The target is an OB domain-containing protein from Archaea, with the sequence: MNRKANLSSLSQEHPRPARQRCADLRNNAPVHRVELVMLRIYPVRRIASPNYTGTVAAACGRDESGIIGMVLWGEQTERIRVGDIVRLTNGWCRRRNGELVISTGTDGSLTVLDR

The starting antibody Fv, numbered sequentially along its heavy (H:) and light (L:) chains, is: VH: QVQLVQSGAEVKKPGASVKVSCKASGYIFTDSNMEWVRQAPRQGLEWMGEITDYPDDDRLNQKFKDRVTMTRDTSTSTVYMELSSLRSEDTAVYYCARGHIFMGFDYWGQGTLVTVSS VL: DIVMTQTPLSLSVTPGQPASISCRSSQSLLDEYGLNSLYWYLHKPGQPPQLLIYEASNRASGVPDRFSGSGSGTDFTLKISRVEAEDVGVYYCMQLYGTPITFGGGTKVEIK

The predicted pose of the binder on its target:
């Protein structure tokens, strides 16, 4: 797959929100679209909370502007691997333990762009 | 391997200031926050605050807010904690520690004894 | 401030016997991700504190499997299945749920 052969062609197929950078993210704000390389994925855990029952994994990724914490939900914990280039859309950014963390929202997605 | 190396012990008089340094190596310095924790003689651990690029009063223990300044120098991978208007009860071992998103304070410096005596 | 209460204040343990330390927080440490922001440290004489357990139940790298953490919300436990001489020191729980970050008062573990 030649993902970089024609950037103009890619942008014309599907209108997308502008890409945000890790340095642009803010606490208690939506994440519309970020693209990251996955750096680390921590051991998967099973949880049961008021809003979610299933698997979760802490992770982190980076782009050219910095590093960001991540939470992977459910099947994402099985599909996403260290070294993947991923796109997160329709997510949320929250400060946790002094650091910003992003995750997908209910309708959000985490897509592998390159492996 | 992650290392945090602190400056040496200090003896100060009441009313003075002390500046303790903590030099980091073995990781990308800007990828983690740095924490300061102290322990007075025969007492438990007390968090003083964390260093961020982002000034935020809730990142400092309010007990120290008016007396503590935390700074960092990315060119030397070094953080500093300065405590002013010292009192005898500030006698303690001062630790820097790396803050990690999910693992907490995972690596600690060797500690710096600050003694405040008249 | 989130108050962290440890019990007991001290333990005297025969080598090879189990030990159990309790930590209770004044409010829930369970976050929106279903993770507990609770950590256990061992502070040995002459050394800086050492991370044992992160997020209530995960052992840090290099920590022997005789150490285990459990609990959720407000009540947490550190267990040592067989205490060894090298386990002597003061154990602290710590919460990272809110600021100021706070520690329990400590539990001194000794060999008798």
């Amino acid at each position: 797959m030649n993902r970089k052969a024609n950037l103009s062609s890619l942008s014309q197929e599907h209108p997308r929100p502008a890409r945000q950078r890790c340095a642009d993210l803010r606490n208690n704000a939506p994440v519309h679209r970020v693209e990251l390389v996955m750096l680390r994925i921590y051991p998967v855990r099973r949880i049961a909370s008021p809003n979610y029952t299933g698997t979760v994994a802490a992770a982190c990724g980076r782009d050219e502007s910095g590093i960001i914490g991540m939470v992977l939900w459910g099947e994402q914990t099985e599909r996403i691997r260290v070294g993947d280039i991923v796109r997160l859309t329709n997510g949320w950014c929250r400060r946790r333990n002094g650091e910003l963390v992003i995750s997908t929202g209910t309708d959000g997605s985490l897509t592998v762009l390159d492996r | 391997q992650v290392q945090l190396v602190q400056s040496g012990a200090e003896v100060k008089k009441p009313g003075a200031s002390v500046k303790v340094s903590c030099k980091a190596s073995g990781y990308i310095f800007t990828d983690s926050n740095m924490e300061w924790v102290r322990q007075a003689p025969r007492q438990g651990l007390e968090w003083m605050g964390e260093i961020t690029d982002y000034p935020d009063d809730d990142r400092l223990n309010q007990k120290f807010k008016d007396r503590v300044t935390m700074t960092r120098d990315t060119s030397t991978s070094t953080v500093y904690m300065e405590l002013s208007s010292l009192r005898s009860e500030d006698t303690a071992v001062y630790y820097c520690a790396r803050g990690h998103i999910f693992m907490g304070f995972d690596y600690w410096g060797q500690g710096t004894l600050v003694t405040v005596s008249s | 401030d989130i108050v962290m209460t440890q019990t007991p204040l001290s333990l005297s343990v025969t080598p090879g016997q189990p030990a159990s330390i309790s930590c209770r927080s004044s409010q829930s440490l369970l976050d929106e991700y279903g993770l507990n922001s609770l950590y256990w440290y061992l502070h040995k004489p002459g050394q800086p504190p050492q991370l044992l357990i992160y997020e209530a139940s995960n052992r840090a790298s290099g920590v022997p499997d005789r150490f285990s953490g459990s609990g959720s919300g407000t009540d947490f436990t550190l267990k040592i299945s067989r205490v060894e001489a090298e386990d002597v020191g003061v154990y602290y729980c710590m919460q990272l749920y809110g600021t100021p970050i706070t520690f329990g008062g400590g539990t001194k573990v000794e060999i008798k």

All structures and outcomes described here are model predictions, and none has been measured experimentally.

Round 1 mutates H:Arg59 to Gln and H:Phe102 to Asp. The arginine, in CDR-H2, lies near the like-charged Arg95 of the target, whose residues carry no prefix. The phenylalanine, in CDR-H3, rests against Ala58 and Arg96. The variant ranks far lower, and the start remains the parent sequence. No reliable pose emerges, but trading a packed ring for a carboxylate plausibly costs more than relief of the repulsion returns.

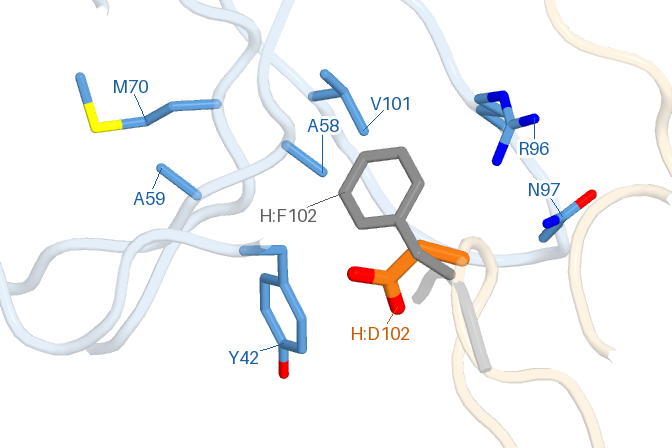
H:Phe102 to Asp, overlaid on the parent pose (old side chain gray, new orange), with target Ala58, Arg96 and Val101 in blue. In every panel, a dashed line is a polar contact in that particular model; a bond that most other predictions lack is treated as absent in the text.

Round 2 changes H:Arg59 to Glu, reversing the charge beside Arg95, and L:Glu55 to Tyr, replacing a CDR-L2 acid that forms a salt bridge with Arg96. Predicted affinity falls, and both mutations are dropped. The complex cannot be modelled with confidence, though the loss of a counter-charge for Arg96 is a reasonable suspect.

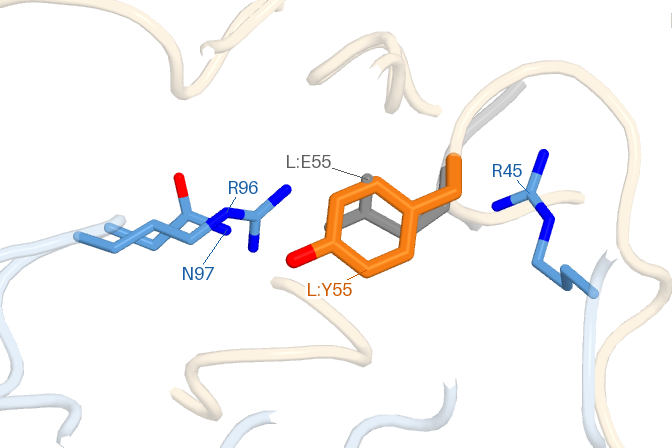
L:Glu55 to Tyr, overlaid on the parent pose near Arg45, Arg96 and Asn97.

Round 3 pairs H:Ile101 to Gln with L:Leu35 to Asp. The CDR-H3 isoleucine lies against Glu99 and Val101 and has a backbone hydrogen bond to Asn97, while the CDR-L1 leucine only grazes Arg45, Val56 and Arg96. The result is a predicted loss, so the parent sequence stands. The new contacts are uncertain. Both mutations make a hydrophobic side chain polar, and either could weaken packing.

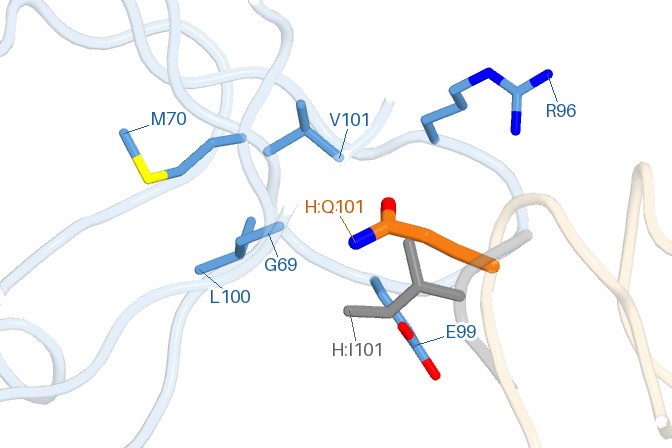
H:Ile101 to Gln, with Arg96, Glu99 and Val101.

Round 4 makes one mutation, L:Ser37 to His, at a CDR-L1 position that hydrogen-bonds to both Arg96 and Asn97. This variant ranks far lower and is discarded. Although its pose is unresolved, an imidazole ring is probably too bulky to reproduce the bonds of a small serine.

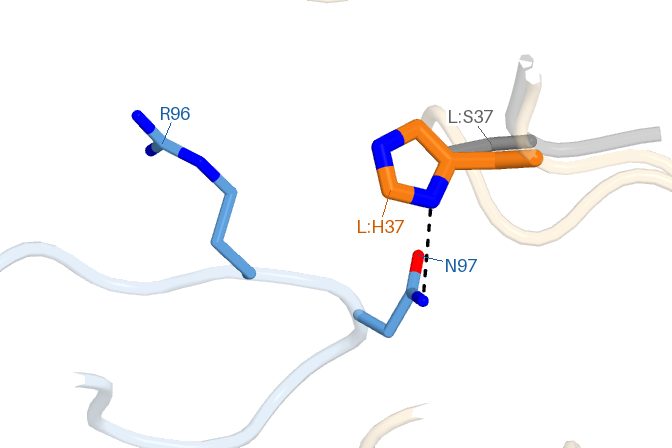
L:Ser37 to His, beside Arg96 and Asn97.

Round 5 takes H:Ile101 to Met, where it meets Glu99 and Val101, and L:Leu35 to His, at the fringe of Arg45, Val56 and Arg96. A large predicted loss follows, and neither is kept. No dependable structure is available. A long, flexible methionine may fit poorly, but the histidine could equally be responsible.

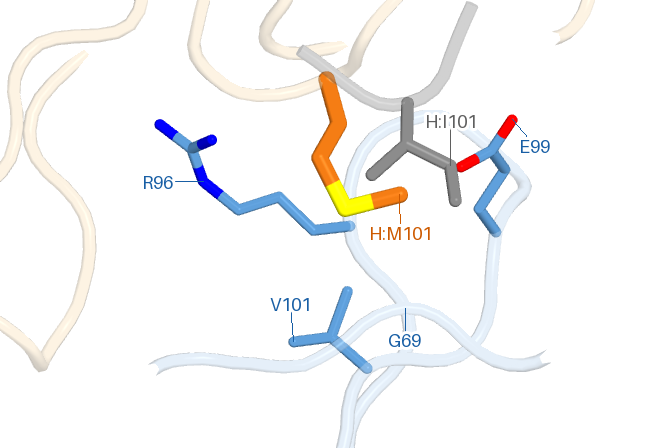
H:Ile101 to Met, among Gly69, Arg96, Glu99 and Val101.

Round 6 changes only H:Ile101 to Val, removing one carbon from the side chain that lies against Glu99 and Val101. Predicted affinity rises sharply, and the variant becomes the parent sequence. The valine keeps the backbone bond to Asn97, adds one to Arg96, and sits against Arg96 and Glu99. Elsewhere, L:Asp31 gains packing with Arg96, and L:Tyr54 with Tyr42. In this background, the shorter side chain seems to let CDR-H3 settle more closely against the target.

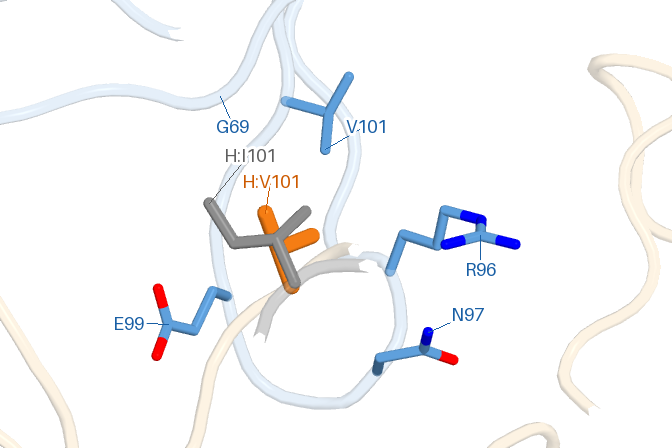
H:Ile101 to Val, with Arg96, Asn97, Glu99 and Val101.

Round 7 combines H:Asp31 to Gly with L:Leu96 to Gln. The CDR-H1 aspartate pairs with Arg62 and touches Ile67, and the CDR-L3 leucine leans on Asn97. The pair ranks lower and is set aside. Glutamine preserves the Asn97 contact, whereas glycine holds nothing consistently. H:His100 also loses its packing with Tyr42, although H:Tyr54 now reaches Arg26 and H:Asp57 reaches Arg95. The missing salt bridge is a likely cause, but is not tested alone.

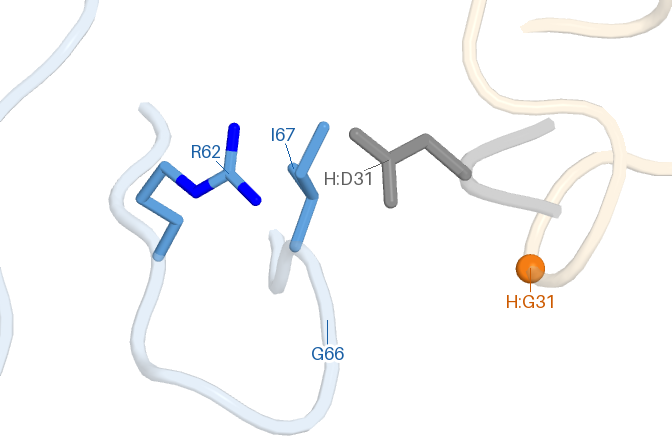
H:Asp31 to Gly, opposite Arg62, Gly66 and Ile67.

Round 8 mutates L:Leu35 to Ile and L:Ser37 to Arg. In the current parent sequence, the leucine rests on Arg45 and Arg96, and the serine still bonds to Arg96 and Asn97. Predicted affinity falls steeply, and the parent sequence is retained. There is no trustworthy pose, but arginine would bring bulk and positive charge next to Arg96. Together with round 4, this suggests that the serine's site has little spare room.

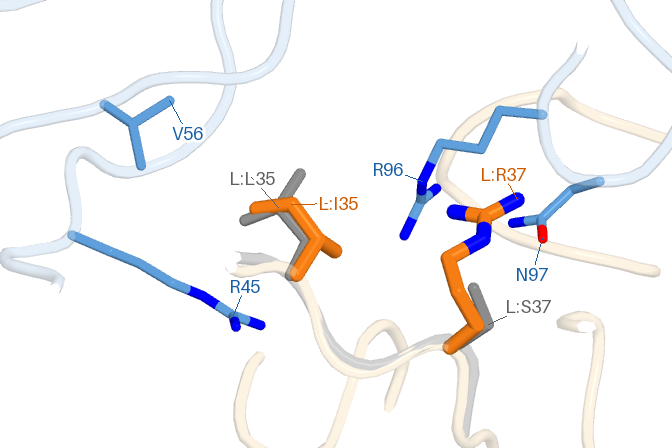
L:Leu35 to Ile and L:Ser37 to Arg, overlaid on the parent pose near Arg45, Val56, Arg96 and Asn97.

Round 9 introduces H:Asn33 to Thr and L:Asp31 to Phe. The CDR-H1 asparagine hydrogen-bonds to the Gly98 backbone and also engages Glu99, while the CDR-L1 aspartate forms a salt bridge with Arg96. The outcome is a large predicted loss, and both are abandoned. The geometry is uncertain, but threonine may not reach Gly98, and phenylalanine cannot balance the charge of Arg96.

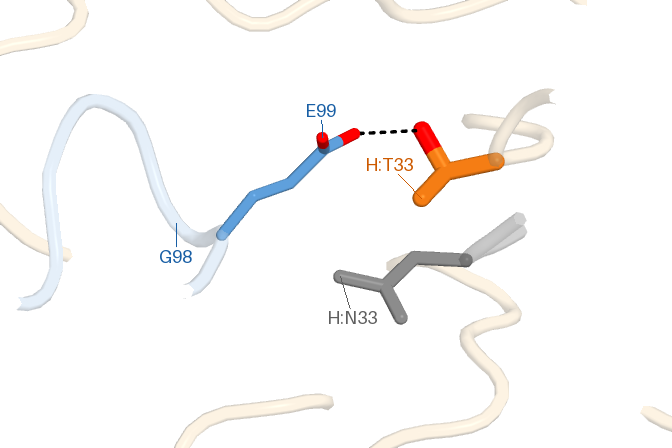
H:Asn33 to Thr, next to Gly98 and Glu99.

Round 10 changes H:Glu50 to Ser and L:Glu32 to Gln. The first glutamate merely brushes Gly98, whereas the second lies along Arg94 in a salt bridge. The variant ranks far lower and is not carried forward. It yields no firm pose. Removing negative charge plausibly weakens attraction to this arginine-rich surface, though the two effects cannot be separated.

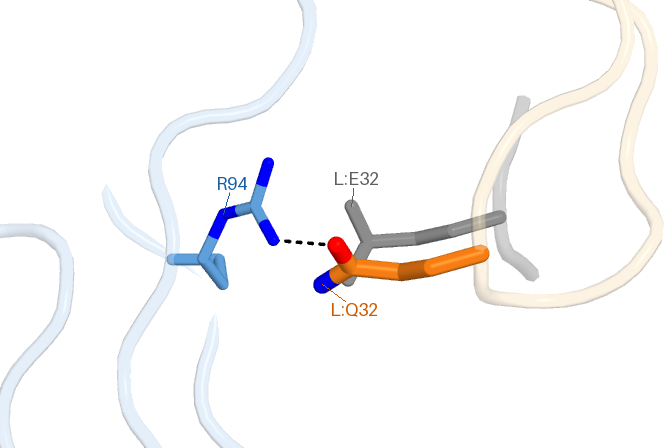
L:Glu32 to Gln, with Arg94.

Round 11 couples H:Val101 to Thr with L:Asn58 to Leu. The valine contacts Arg96, Asn97 and Glu99, and the CDR-L2 asparagine scarcely reaches Pro43 and Arg45. Together they give a predicted gain, and both enter the parent sequence. Threonine, similar to valine in shape but bearing a hydroxyl, hydrogen-bonds to the Arg96 backbone, adds a backbone bond to Glu99, and fits against Glu99 and Val101. The leucine settles onto Pro43 and Arg45. Either change may outweigh the packing lost between H:Asn33 and Glu99 and between L:Asp31 and Arg96.

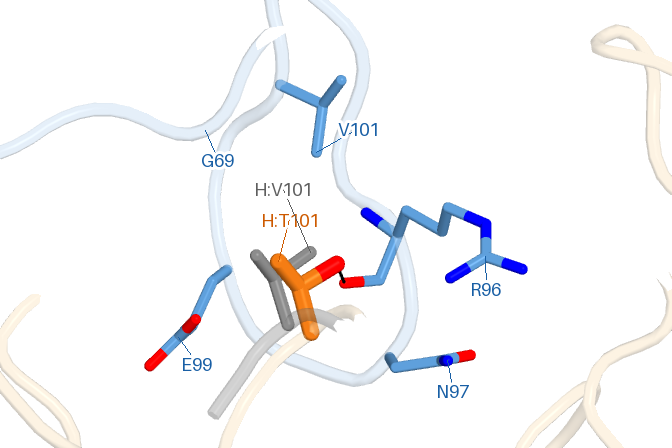
H:Val101 to Thr, with Arg96, Asn97, Glu99 and Val101.

Round 12 mutates L:Gly34 to Tyr and L:Ser57 to Asp. The CDR-L1 glycine makes only glancing contact with Ile47, and the CDR-L2 serine hydrogen-bonds to Arg45. The variant ranks higher and takes over as the parent sequence. The tyrosine ring covers Ile47, Tyr52 and Trp73, and the aspartate forms a salt bridge with Arg45. L:Leu35 gains packing with Arg45, while L:Glu32 loses packing with Arg94. An aromatic ring suits the hydrophobic patch and an acid suits the arginine, so both may contribute.

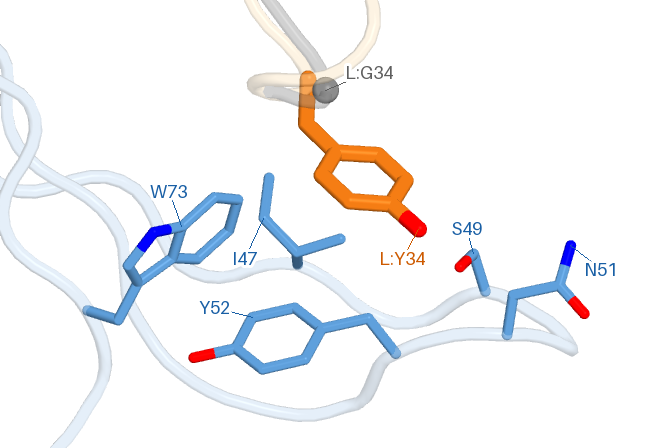
L:Gly34 to Tyr, with Ile47, Tyr52 and Trp73.

Round 13 takes H:Thr101 to Ile and L:Leu58 to Ile. The threonine bonds to Arg96, Asn97 and Glu99, and the leucine covers Pro43 and Arg45. Predicted affinity is essentially unchanged, so the parent sequence stays. H:Ile101 now lies against Cys60, Gly69 and Glu99, with a backbone bond to Tyr42, and L:Ile58 keeps only Pro43. H:Asn33 switches its hydrogen bond from Gly98 to Glu99, H:His100 loses its bond to Tyr42, and H:Met103 and L:Asp31 gain packing. This rearrangement may compensate for the larger side chain, which would make the preference seen in round 6 dependent on the surrounding sequence.

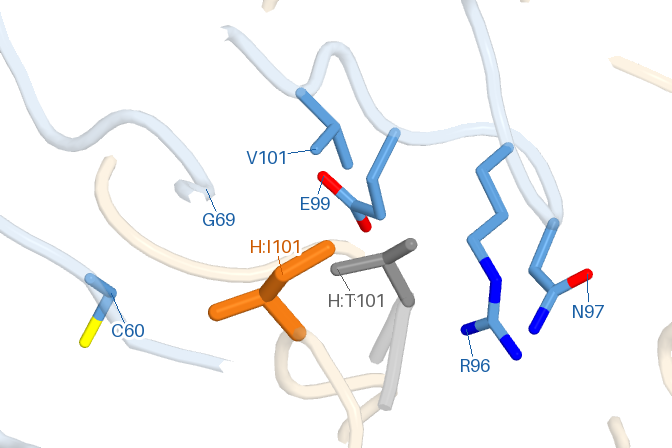
H:Thr101 to Ile, among Cys60, Gly69, Arg96 and Glu99.

Round 14 changes H:Thr52 to Ser, at the margin of Gly98, and H:Thr101 to Val, removing the hydroxyl that bonds to the Arg96 backbone. The variant ranks about level with the parent sequence and does not replace it. The serine has no stable contact, while the valine retains backbone bonds to Arg96 and Asn97. H:Asn33 gains a backbone bond to Glu99, and H:Phe102 loses contact with Val101. The threonine hydroxyl therefore appears dispensable here.

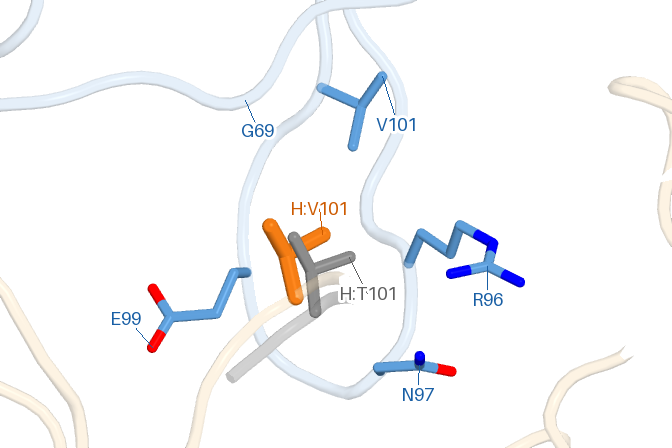
H:Thr101 to Val, with Arg96, Asn97, Glu99 and Val101.

Round 15 tests H:Asp56 to Trp alone, replacing a CDR-H2 acid that pairs with Arg95. There is neither a clear predicted gain nor a loss, and the aspartate is kept. The indole spreads over Arg95, Gly98, Glu99 and Leu100, and this broader packing apparently offsets the lost salt bridge.

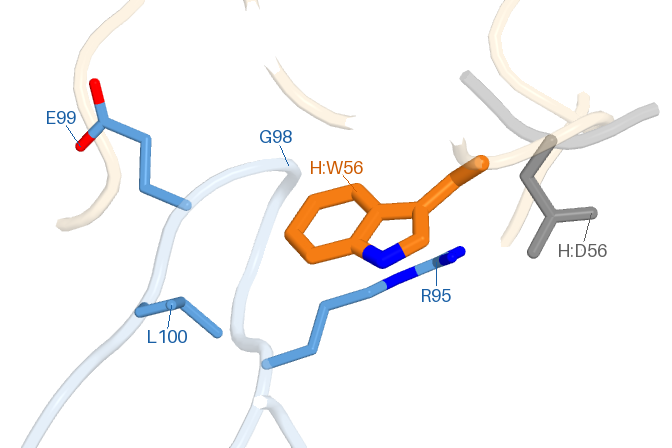
H:Asp56 to Trp, beside Arg95, Gly98, Glu99 and Leu100.

The best design overall comes from round 12 and ranks far higher than the start, with a confidently modelled interface. It carries H:Ile101 to Thr, L:Gly34 to Tyr, L:Ser57 to Asp and L:Asn58 to Leu, giving: VH: QVQLVQSGAEVKKPGASVKVSCKASGYIFTDSNMEWVRQAPRQGLEWMGEITDYPDDDRLNQKFKDRVTMTRDTSTSTVYMELSSLRSEDTAVYYCARGHTFMGFDYWGQGTLVTVSS VL: DIVMTQTPLSLSVTPGQPASISCRSSQSLLDEYYLNSLYWYLHKPGQPPQLLIYEADLRASGVPDRFSGSGSGTDFTLKISRVEAEDVGVYYCMQLYGTPITFGGGTKVEIK

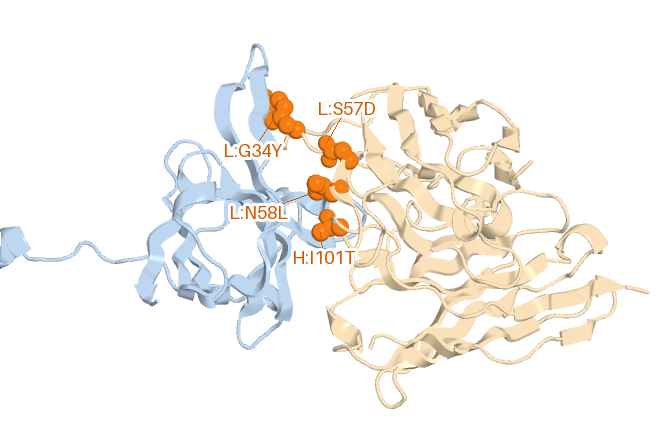
The final complex, with the target pale blue, the binder pale orange and the side chains that differ from the start as orange spheres.

The predictions favor a binder that grips the target from Arg96 to Val101 and meets its arginines with acids. L:Asp31 and L:Glu55 pair with Arg96, L:Glu32 with Arg94, L:Asp57 with Arg45, and H:Asp31 with Arg62. At Arg95, either H:Asp56 or a tryptophan serves. At the centre, they favor a compact, branched valine or threonine at H:101, with isoleucine matching them in only one background, and hydrogen bonds from the small L:Ser37 and from H:Asn33. Around this centre, the higher-ranking designs place H:Phe102 on Ala58 and Arg96, an aromatic ring at L:34 on Ile47, Tyr52 and Trp73, and an aliphatic side chain at L:58 on Pro43.

The clearest thing to avoid is bulk at L:37. The predictions also disfavor removing the acids that face Arg62, Arg94 and Arg96, putting a charge in place of H:Phe102, and using long, flexible side chains at H:101, although each of these cautions rests on paired mutations.